# Side-chain choices in a nanobody against a glyoxalase-family protein

A protein surface that mixes hydrophobic and charged side chains poses a chemical problem: a binder has to cover the greasy parts without stripping water from charges it cannot pair. The site considered here, on a glyoxalase/fosfomycin resistance/dioxygenase domain-containing protein, is such a surface, and the binder is a 121-residue nanobody (VHH). All structures and binding outcomes below come from computation, and none has been measured.

Target sequence: MQADVFHLAYPIKDKEDTRLFYRDILGCSVGREAKNWIDFNFFGHQLSFHIRPDAFTGPSVTNDVDGKKVPVRHFGAVLDWQDWHVLRDRLVEFNIEFVIKPYIRFKGETGEQATMFFLDPSGNALEFKSFKDRSQIFAP

Starting nanobody: EVQLVESGGRLVRTGGSLRLSCAASGDLSRVFVYGWFRQAPGKEREVVAEILYKGPKSWHADFVKGRFTISRDNAKNTVYLQMNSLKPEDTAVYYCAATLYFPGYRFKQHWGQGTQVTVSS

The two are predicted to dock like this:
């Protein structure tokens, strides 16, 4: 059995800042919404946000990744190679601050992959990856 | 400071067409999206369409999809709203807006004075 659409939910601080980021910067269409929540079509998946500023008052839990402190909780998508670069260029144009700047691992090798890591306006962490050879996404 | 001046609003028959223009001036270096909004008497202001300052992406509200098209000419600092198949319920004051982006996710929105569109039966 394989799921058709992935669903996830995260808290946010402010609905309109979130709308400007996800819709206008990331290019995600808005789904349903109400006063205290908003859904997005997040690269073909359902991302639901609830306004809960209180979720952001505790300490942050991180791992060390490539010499950076990266939030343990993060989400994103594996994009095709061309779309990853289009998104990277858009984020650079808007001067988005990266936790891990866009870069290519294993260039010229079988496992060649692109990654970038940044925060949304609420401080939620996003990671977008791409594999030059898409057969490598689930390779053992 | 950003200034926005709308023009082109007028009385038009149901089924007719109209093009609104918005002239932007001032320090536009931080504009990241332009938008058209509308407000009918006794109702809250609502988004009609938005367009990125850079790149081809635009968004339209469901109630205007297929009828209205936002566009821009950055060389002239002008934003347009092409309105087709107009209905009486499209009657409203139409406002141009520019949203500026400052690092750290600081958004600042500027508004024009509005232009009246009236659609007769």
């Amino acid at each position: 059995m394989q799921a058709d659409v992935f669903h996830l939910a995260y808290p946010i601080k402010d609905k309109e800042d979130t709308r400007l980021f996800y819709r206008d910067i990331l290019g995600c269409s808005v789904g349903r919404e109400a006063k205290n929540w908003i859904d997005f079509n997040f690269f073909g998946h359902q991302l639901s946000f609830h306004i809960r500023p209180d979720a952001f008052t505790g300490p942050s839990v991180t791992n060390d990744v490539d010499g950076k402190k990266v939030p343990v909780r993060h989400f994103g998508a594996v994009l095709d190679w061309q779309d990853w670069h289009v998104l990277r260029d858009r984020l650079v144009e808007f001067n988005i601050e990266f936790v891990i700047k866009p870069y290519i691992r294993f260039k010229g090798e079988t496992g060649e992959q692109a990654t970038m890591f940044f925060l949304d306006p609420s401080g939620n962490a996003l990671e977008f990856k791409s594999f030059k050879d898409r057969s490598q996404i689930f390779a053992p | 400071e950003v200034q926005l001046v709308e023009s082109g609003g007028r009385l038009v028959r149901t089924g007719g067409s109209l093009r609104l223009s918005c002239a932007a001036s001032g320090d536009l270096s931080r504009v990241f999206v332009y938008g058209w909004f509308r407000q009918a008497p006794g109702k809250e202001r609502e988004v009609v369409a938005e367009i990125l300052y850079k790149g081809p992406k635009s968004w339209h509200a469901d109630f205007v999809k297929g009828r209205f098209t936002i566009s821009r000419d950055n060389a002239k600092n002008t934003v347009y709203l092409q309105m087709n198949s107009l209905k009486p319920e499209d009657t409203a004051v139409y406002y141009c807006a520019a949203t500026l982006y400052f690092p750290g996710y600081r958004f600042k929105q500027h508004w024009g004075q509005g232009t009246q569109v009236t659609v007769s039966s």

Numbering is sequential along each chain and follows no antibody scheme. On the target, one helical stretch carries D17, L20, F21, R23, D24 and I25, and another carries R90, E93 and F94. Strand residues L119 and D120 and loop residues I96 and P121 complete the site. Each variant is made from the best design so far and compared with it.

## CDR1 and CDR2 against the helices

The first variant combines F32L in CDR1 with G55F in CDR2. In the starting binder, F32 rests against target L20, D24 and F94, while G55 has no lasting contact. Per the model, the pair probably boosts affinity by a large margin, and both changes are carried forward.

L32 keeps the phenylalanine's partners and adds target I25. F55 reaches target R90 and F94, binder Y101 picks up target I96, and binder E50 is no longer close to the like charge of target D24. Leucine may fit the helix better, and the new ring may cover surface that glycine leaves open, but neither change is tested alone.

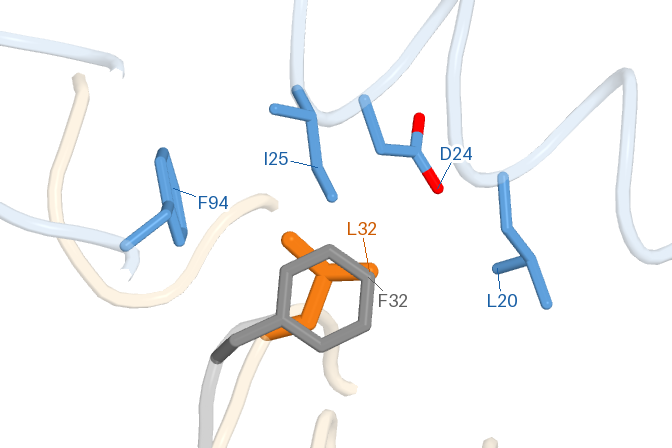
F32L beside target L20, D24, I25 and F94, with the old side chain in gray, the new one in orange and target residues in blue. In every panel, a dashed line is a polar contact in that particular model; a bond that most other predictions lack is treated as absent in the text.

## The patch around target L20

F107M replaces a CDR3 ring that lies against target D17 and L20. Carrying F107M, the binder is predicted to bind far worse than the best design so far.

M107 retains only L20. Binder Y101 gains contact with that residue, but binder F55, T99 and Y105 lose target F94, L20 and L119, respectively. Since methionine is also hydrophobic, the likely difference is shape: a flat, rigid ring may seat the loop in a way that a flexible chain cannot.

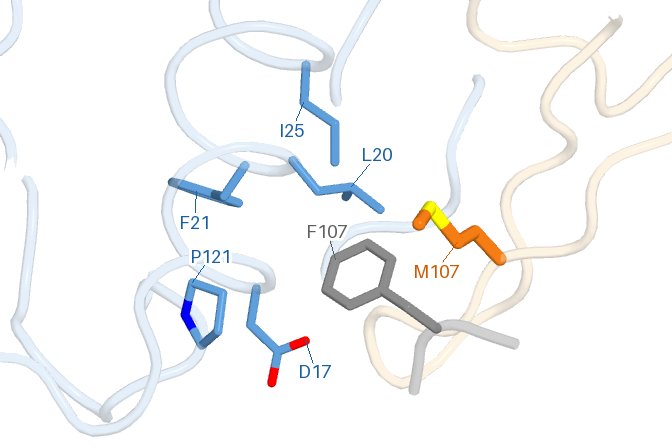
F107M with target D17, L20, F21, I25 and P121.

L32N alters the binder leucine that touches target L20, D24, I25 and F94. With L32N, the modelled complex seems much more loosely bound, and leucine stays.

The model finds no reliable placement for this variant, so its contacts are unknown. Asparagine is close to leucine in size, which suggests that polarity is the trouble. An amide gives up water at a cost that mostly nonpolar neighbors cannot repay.

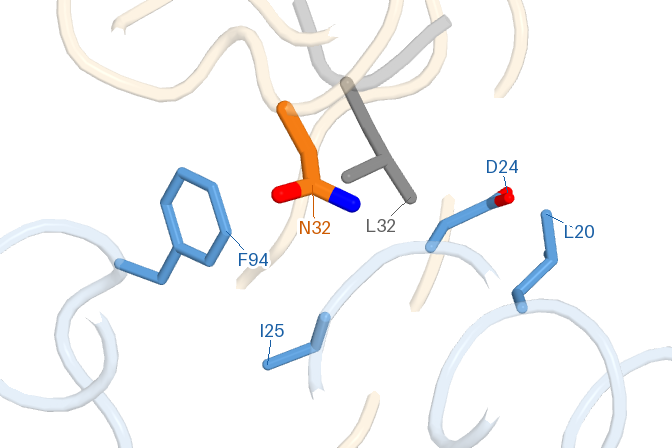
L32N with target L20, D24, I25 and F94.

The next variant pairs L32M with Y101F in CDR3. Binder L32 sits among the same target residues, and Y101 lies against target I25 and I96. The predicted binding call for this pair is a loss, so neither change is kept.

M32 has the same partners as leucine, and F101 adds target F94 to those of tyrosine. However, binder F55 loses F94, binder T99 loses target L20, and binder E50 is again near target D24. Both changes look conservative, yet one or both appear to unsettle the surrounding contacts.

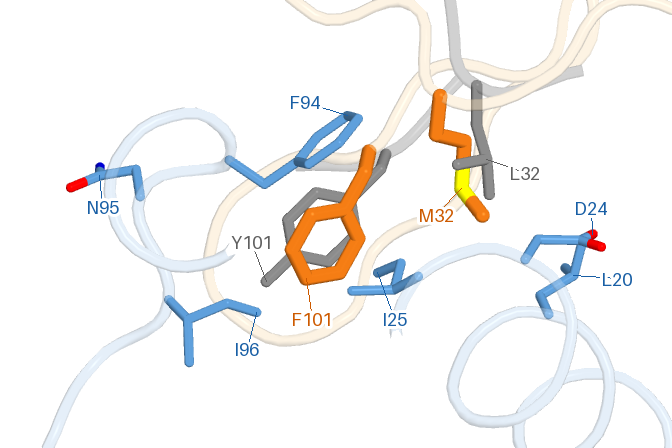
L32M and Y101F with target L20, D24, I25, F94 and I96.

## CDR3 and the region around target L119

Y105D and F107W change two CDR3 aromatics together. Binder Y105 nestles among target F21, I96, L119, D120 and P121 and hydrogen-bonds to the L119 backbone, while F107 covers target D17 and L20. Per the model, the combination probably lowers affinity sharply.

No dependable bound structure emerges. Removing the tyrosine ring or crowding in a larger indole could each be responsible, and this variant cannot tell them apart.

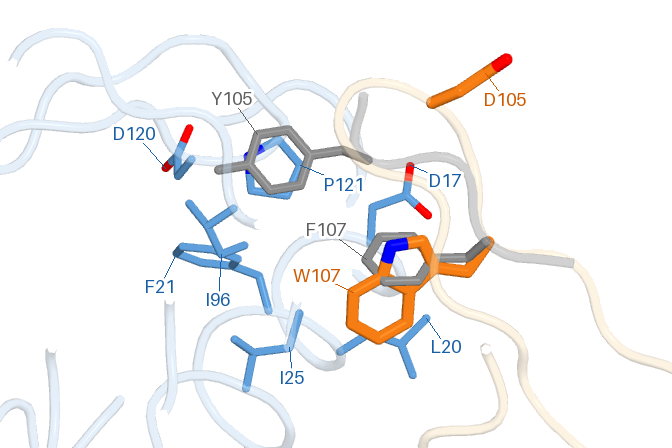
F107W and Y105D laid onto the earlier design's pose, with target D17, L20, F21, I25, I96, D120 and P121.

Y105D is then made alone, replacing the tyrosine that spans target F21, I96 and L119 through P121. Carrying only this change, the binder is expected to bind far worse than the best design so far.

D105 makes no persistent contact. Binder P103 now meets target E97 and binder F107 meets target P121, suggesting a shifted pose. A short carboxylate is probably a poor match for nonpolar surface beside the acidic target D120. Because Y105D suffices for a large predicted loss, the effect of F107W remains unknown.

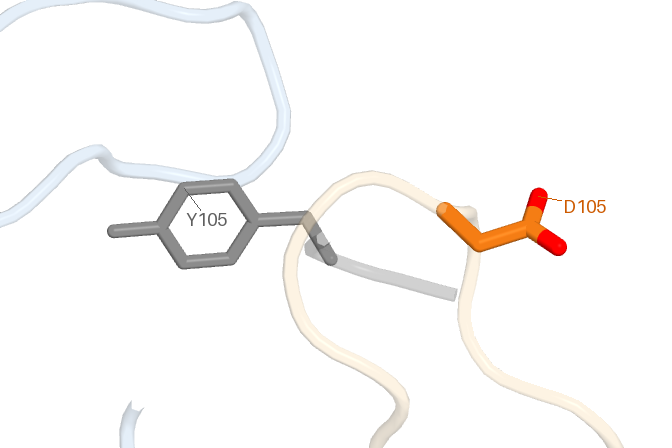
Y105D with the old binder laid onto the new pose, where no target residue is near enough to be drawn.

Y101G with Y105F removes the binder side chain that touches target I25 and I96, along with the hydroxyl of the tyrosine bonded to target L119. With these changes, the computed complex seems more loosely bound.

G101 has no stable contact. F105 still lies against target F21, L119, D120 and P121, but loses I96 and the hydrogen bond, and binder L32 loses target D24. The missing bond may matter, as may the flexibility that glycine adds to the loop; their effects cannot be separated here.

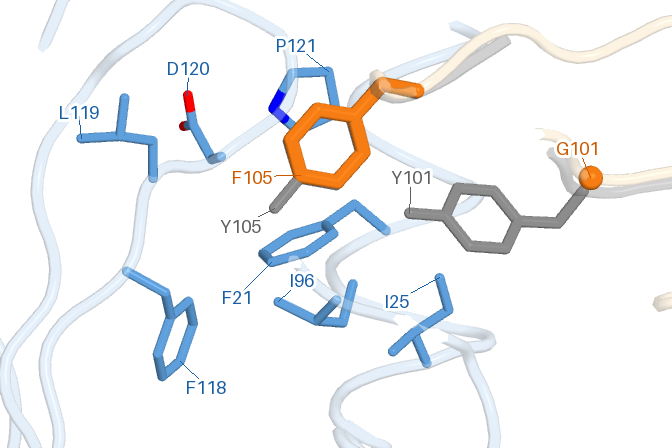
Y105F and Y101G with target F21, I25, I96, L119, D120 and P121.

L52K and Y105Q span CDR2 and CDR3. Binder L52 leans on target D24, and Y105 occupies its site beside target F21 and L119. The model's binding call for the pair is a large loss.

The variant cannot be placed with confidence. Lysine could in principle pair with D24, but no structure supports that idea. Glutamine offers hydrogen bonding without a broad ring, so the result fits a preference for tyrosine at 105, although L52K may contribute.

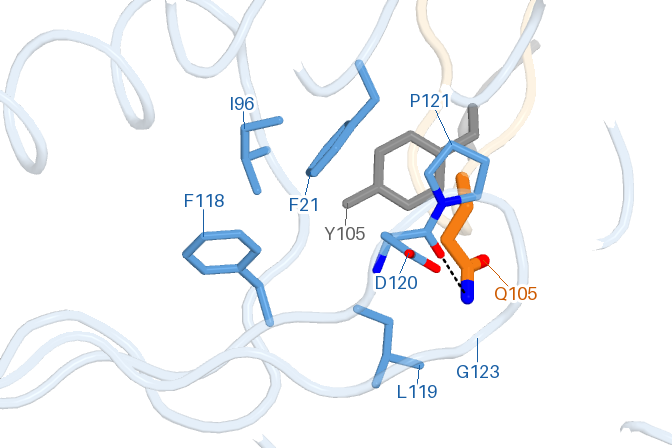
Y105Q with target F21, I96, L119, D120 and P121.

## CDR2 and the target's arginines

F55W enlarges the binder ring that rests on target R90 and F94. Per the model, F55W probably leaves affinity about where it is, and the best design so far keeps F55.

W55 contacts R90 but no longer F94. A broader ring against the arginine may make up for the lost contact, and the position appears to accept either aromatic.

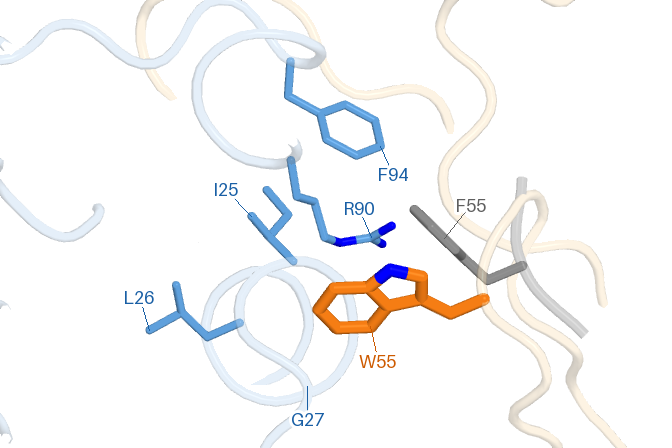
F55W with target I25, L26, G27, R90 and F94.

E50Y replaces the binder glutamate that forms a salt bridge with target R23. Carrying E50Y, the binder is predicted to bind much more weakly than the best design so far.

There is no trustworthy pose to inspect. Tyrosine cannot supply the negative charge that pairs with R23, which is a plausible cause, though its bulk may also be hard to accommodate.

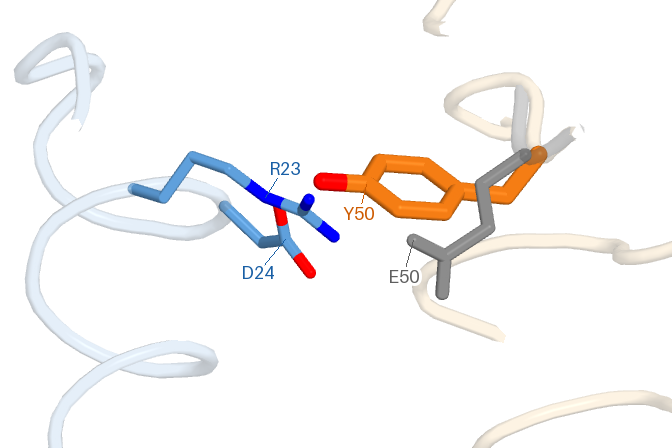
E50Y laid onto the earlier design's pose, with target R23 and D24.

## CDR3 over target L20 and I25

T99V exchanges a hydroxyl for a methyl group on a binder residue that touches target L20. With T99V, the modelled complex seems more tightly bound, and this variant becomes the best design so far.

V99 touches the same leucine, so no new partner explains the gain. Valine keeps threonine's branched shape and probably costs less to bury against a hydrocarbon side chain.

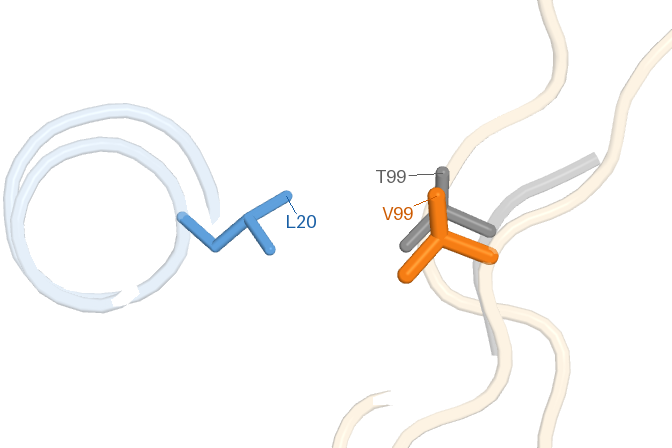
T99V with target L20.

F107S puts a small polar residue in place of the binder ring covering target D17 and L20. The computed binding call for F107S is a large loss.

S107 only grazes L20. Binder F55, V99 and Y105 lose target F94, L20 and I96, respectively, while binder K57 gains a hydrogen bond to the target G27 backbone and binder Y101 reaches L20. As with methionine, the disturbance spreads, suggesting that F107 helps position the whole interface.

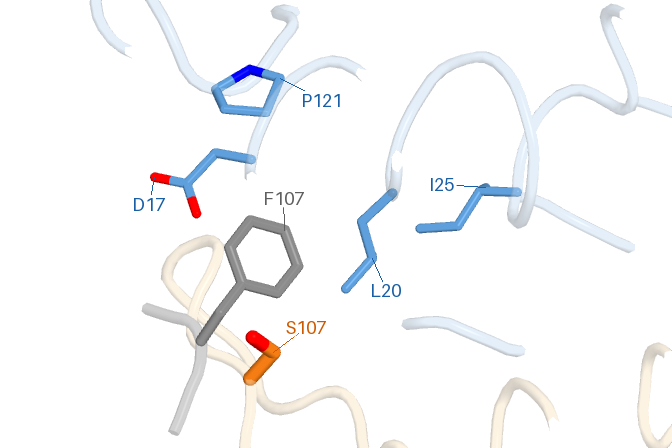
F107S with target D17, L20, I25 and P121.

Y101L substitutes a smaller aliphatic side chain for the binder tyrosine lying on target I25 and I96. Per the model, Y101L probably raises affinity, and it is carried forward.

L101 merely brushes target I25 and F94, but binder F55 gains target E93 and binder F107 gains I25. The benefit may therefore be indirect, with leucine letting other side chains settle closer.

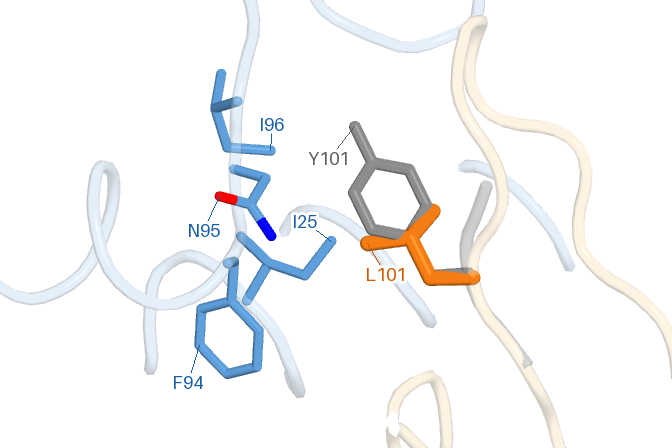
Y101L with target I25, F94, N95 and I96.

V99Y places a large aromatic where the binder's valine meets target L20. Carrying V99Y, the binder is expected to bind worse than the best design so far, so valine stays.

Y99 still touches L20, and the contacts do not explain the loss. Taken with the threonine comparison, the result suggests a preference for a side chain that is both compact and nonpolar.

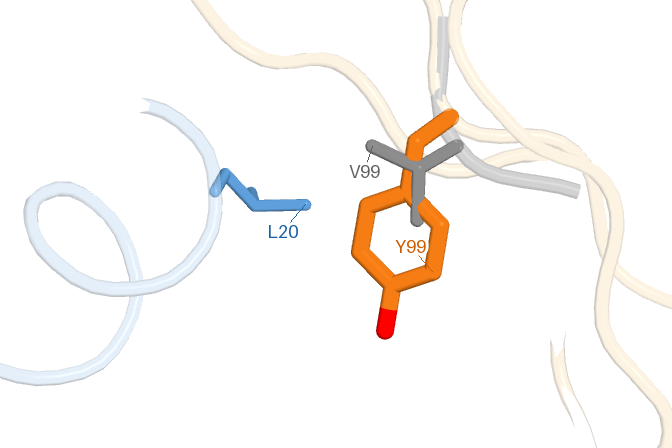
V99Y with target L20.

V33N in CDR1 comes with V99T, which restores the earlier threonine. Binder V33 lightly touches target L20 and D24, and V99 rests on L20. With both changes, the predicted complex seems about as tightly bound, and neither is adopted.

N33 hydrogen-bonds to D24 and T99 keeps L20, while binder L32 loses target I25 and binder F55 loses target E93. Since valine is favored over threonine in the earlier comparison, the new bond may offset a cost at 99, but V33N is not tested alone.

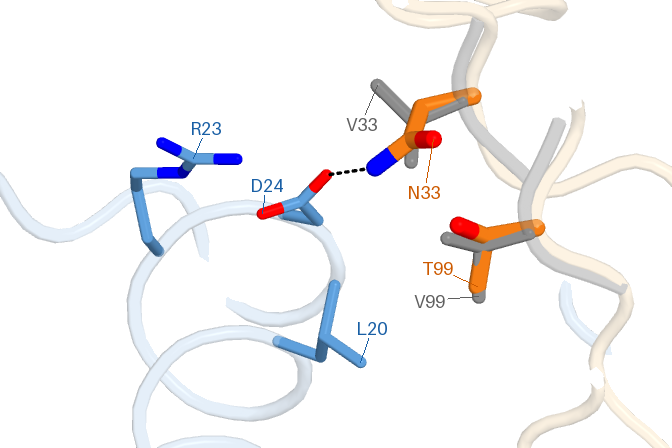
V33N and V99T with target L20, R23 and D24.

## CDR3 beside target D120

Y105R introduces a positive charge in place of the binder tyrosine that contacts target F21, I96, L119, D120 and P121 and bonds to the L119 backbone. The predicted binding call for Y105R is a loss, and tyrosine is retained.

R105 lies along L119, D120 and P121 and hydrogen-bonds to the D120 backbone, but gives up F21 and I96. Elsewhere, the binder G104 backbone bonds to target E97, binder F107 reaches P121, and binder L32 loses target D24. Arginine's long chain seems to replace part of the ring's packing, which aspartate cannot, while leaving the more hydrophobic part uncovered.

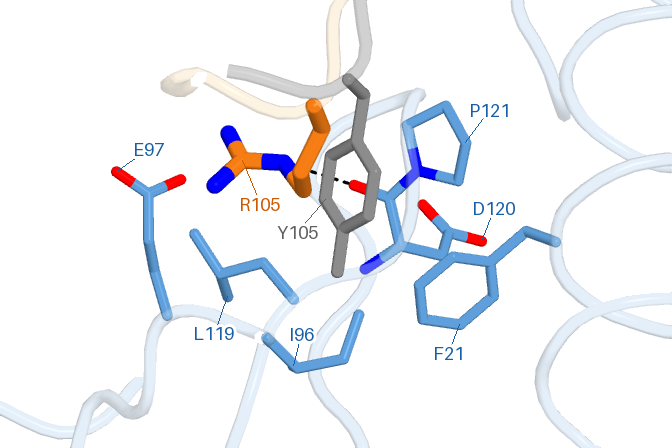
Y105R with target F21, I96, E97, L119, D120 and P121.

## The interface as a whole

The best design overall carries F32L, G55F, T99V and Y101L. It is predicted to bind far better than the start, and its interface is modelled with confidence.

Final nanobody: EVQLVESGGRLVRTGGSLRLSCAASGDLSRVLVYGWFRQAPGKEREVVAEILYKFPKSWHADFVKGRFTISRDNAKNTVYLQMNSLKPEDTAVYYCAAVLLFPGYRFKQHWGQGTQVTVSS

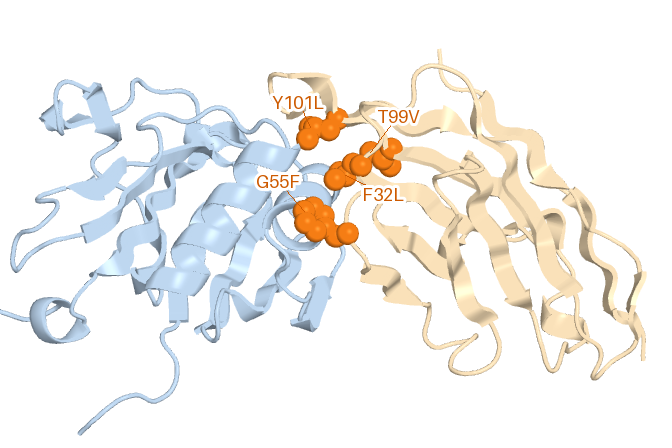
The final complex, with the target in pale blue, the binder in pale orange and side chains that differ from the start as orange spheres.

The predictions favor a binder anchored by two CDR3 rings: Y105, which combines packing around target F21 and P121 with a hydrogen bond to the L119 backbone, and F107, over target D17, L20 and I25. Around them they favor modest aliphatic side chains, namely valine at 99, leucine at 101 and, on less direct evidence, leucine at 32. Either phenylalanine or tryptophan serves at 55, against target R90.

The favored design also pairs charges, binder E50 with target R23 and binder K54 with target E93, while binder L52 and W59 cover target D24. Of these, only E50 is varied alone.

The predictions argue against charged residues at 105, flexible or small replacements for F107, a polar amide at 32, a bulky ring at 99, and trading the E50 salt bridge for an aromatic side chain.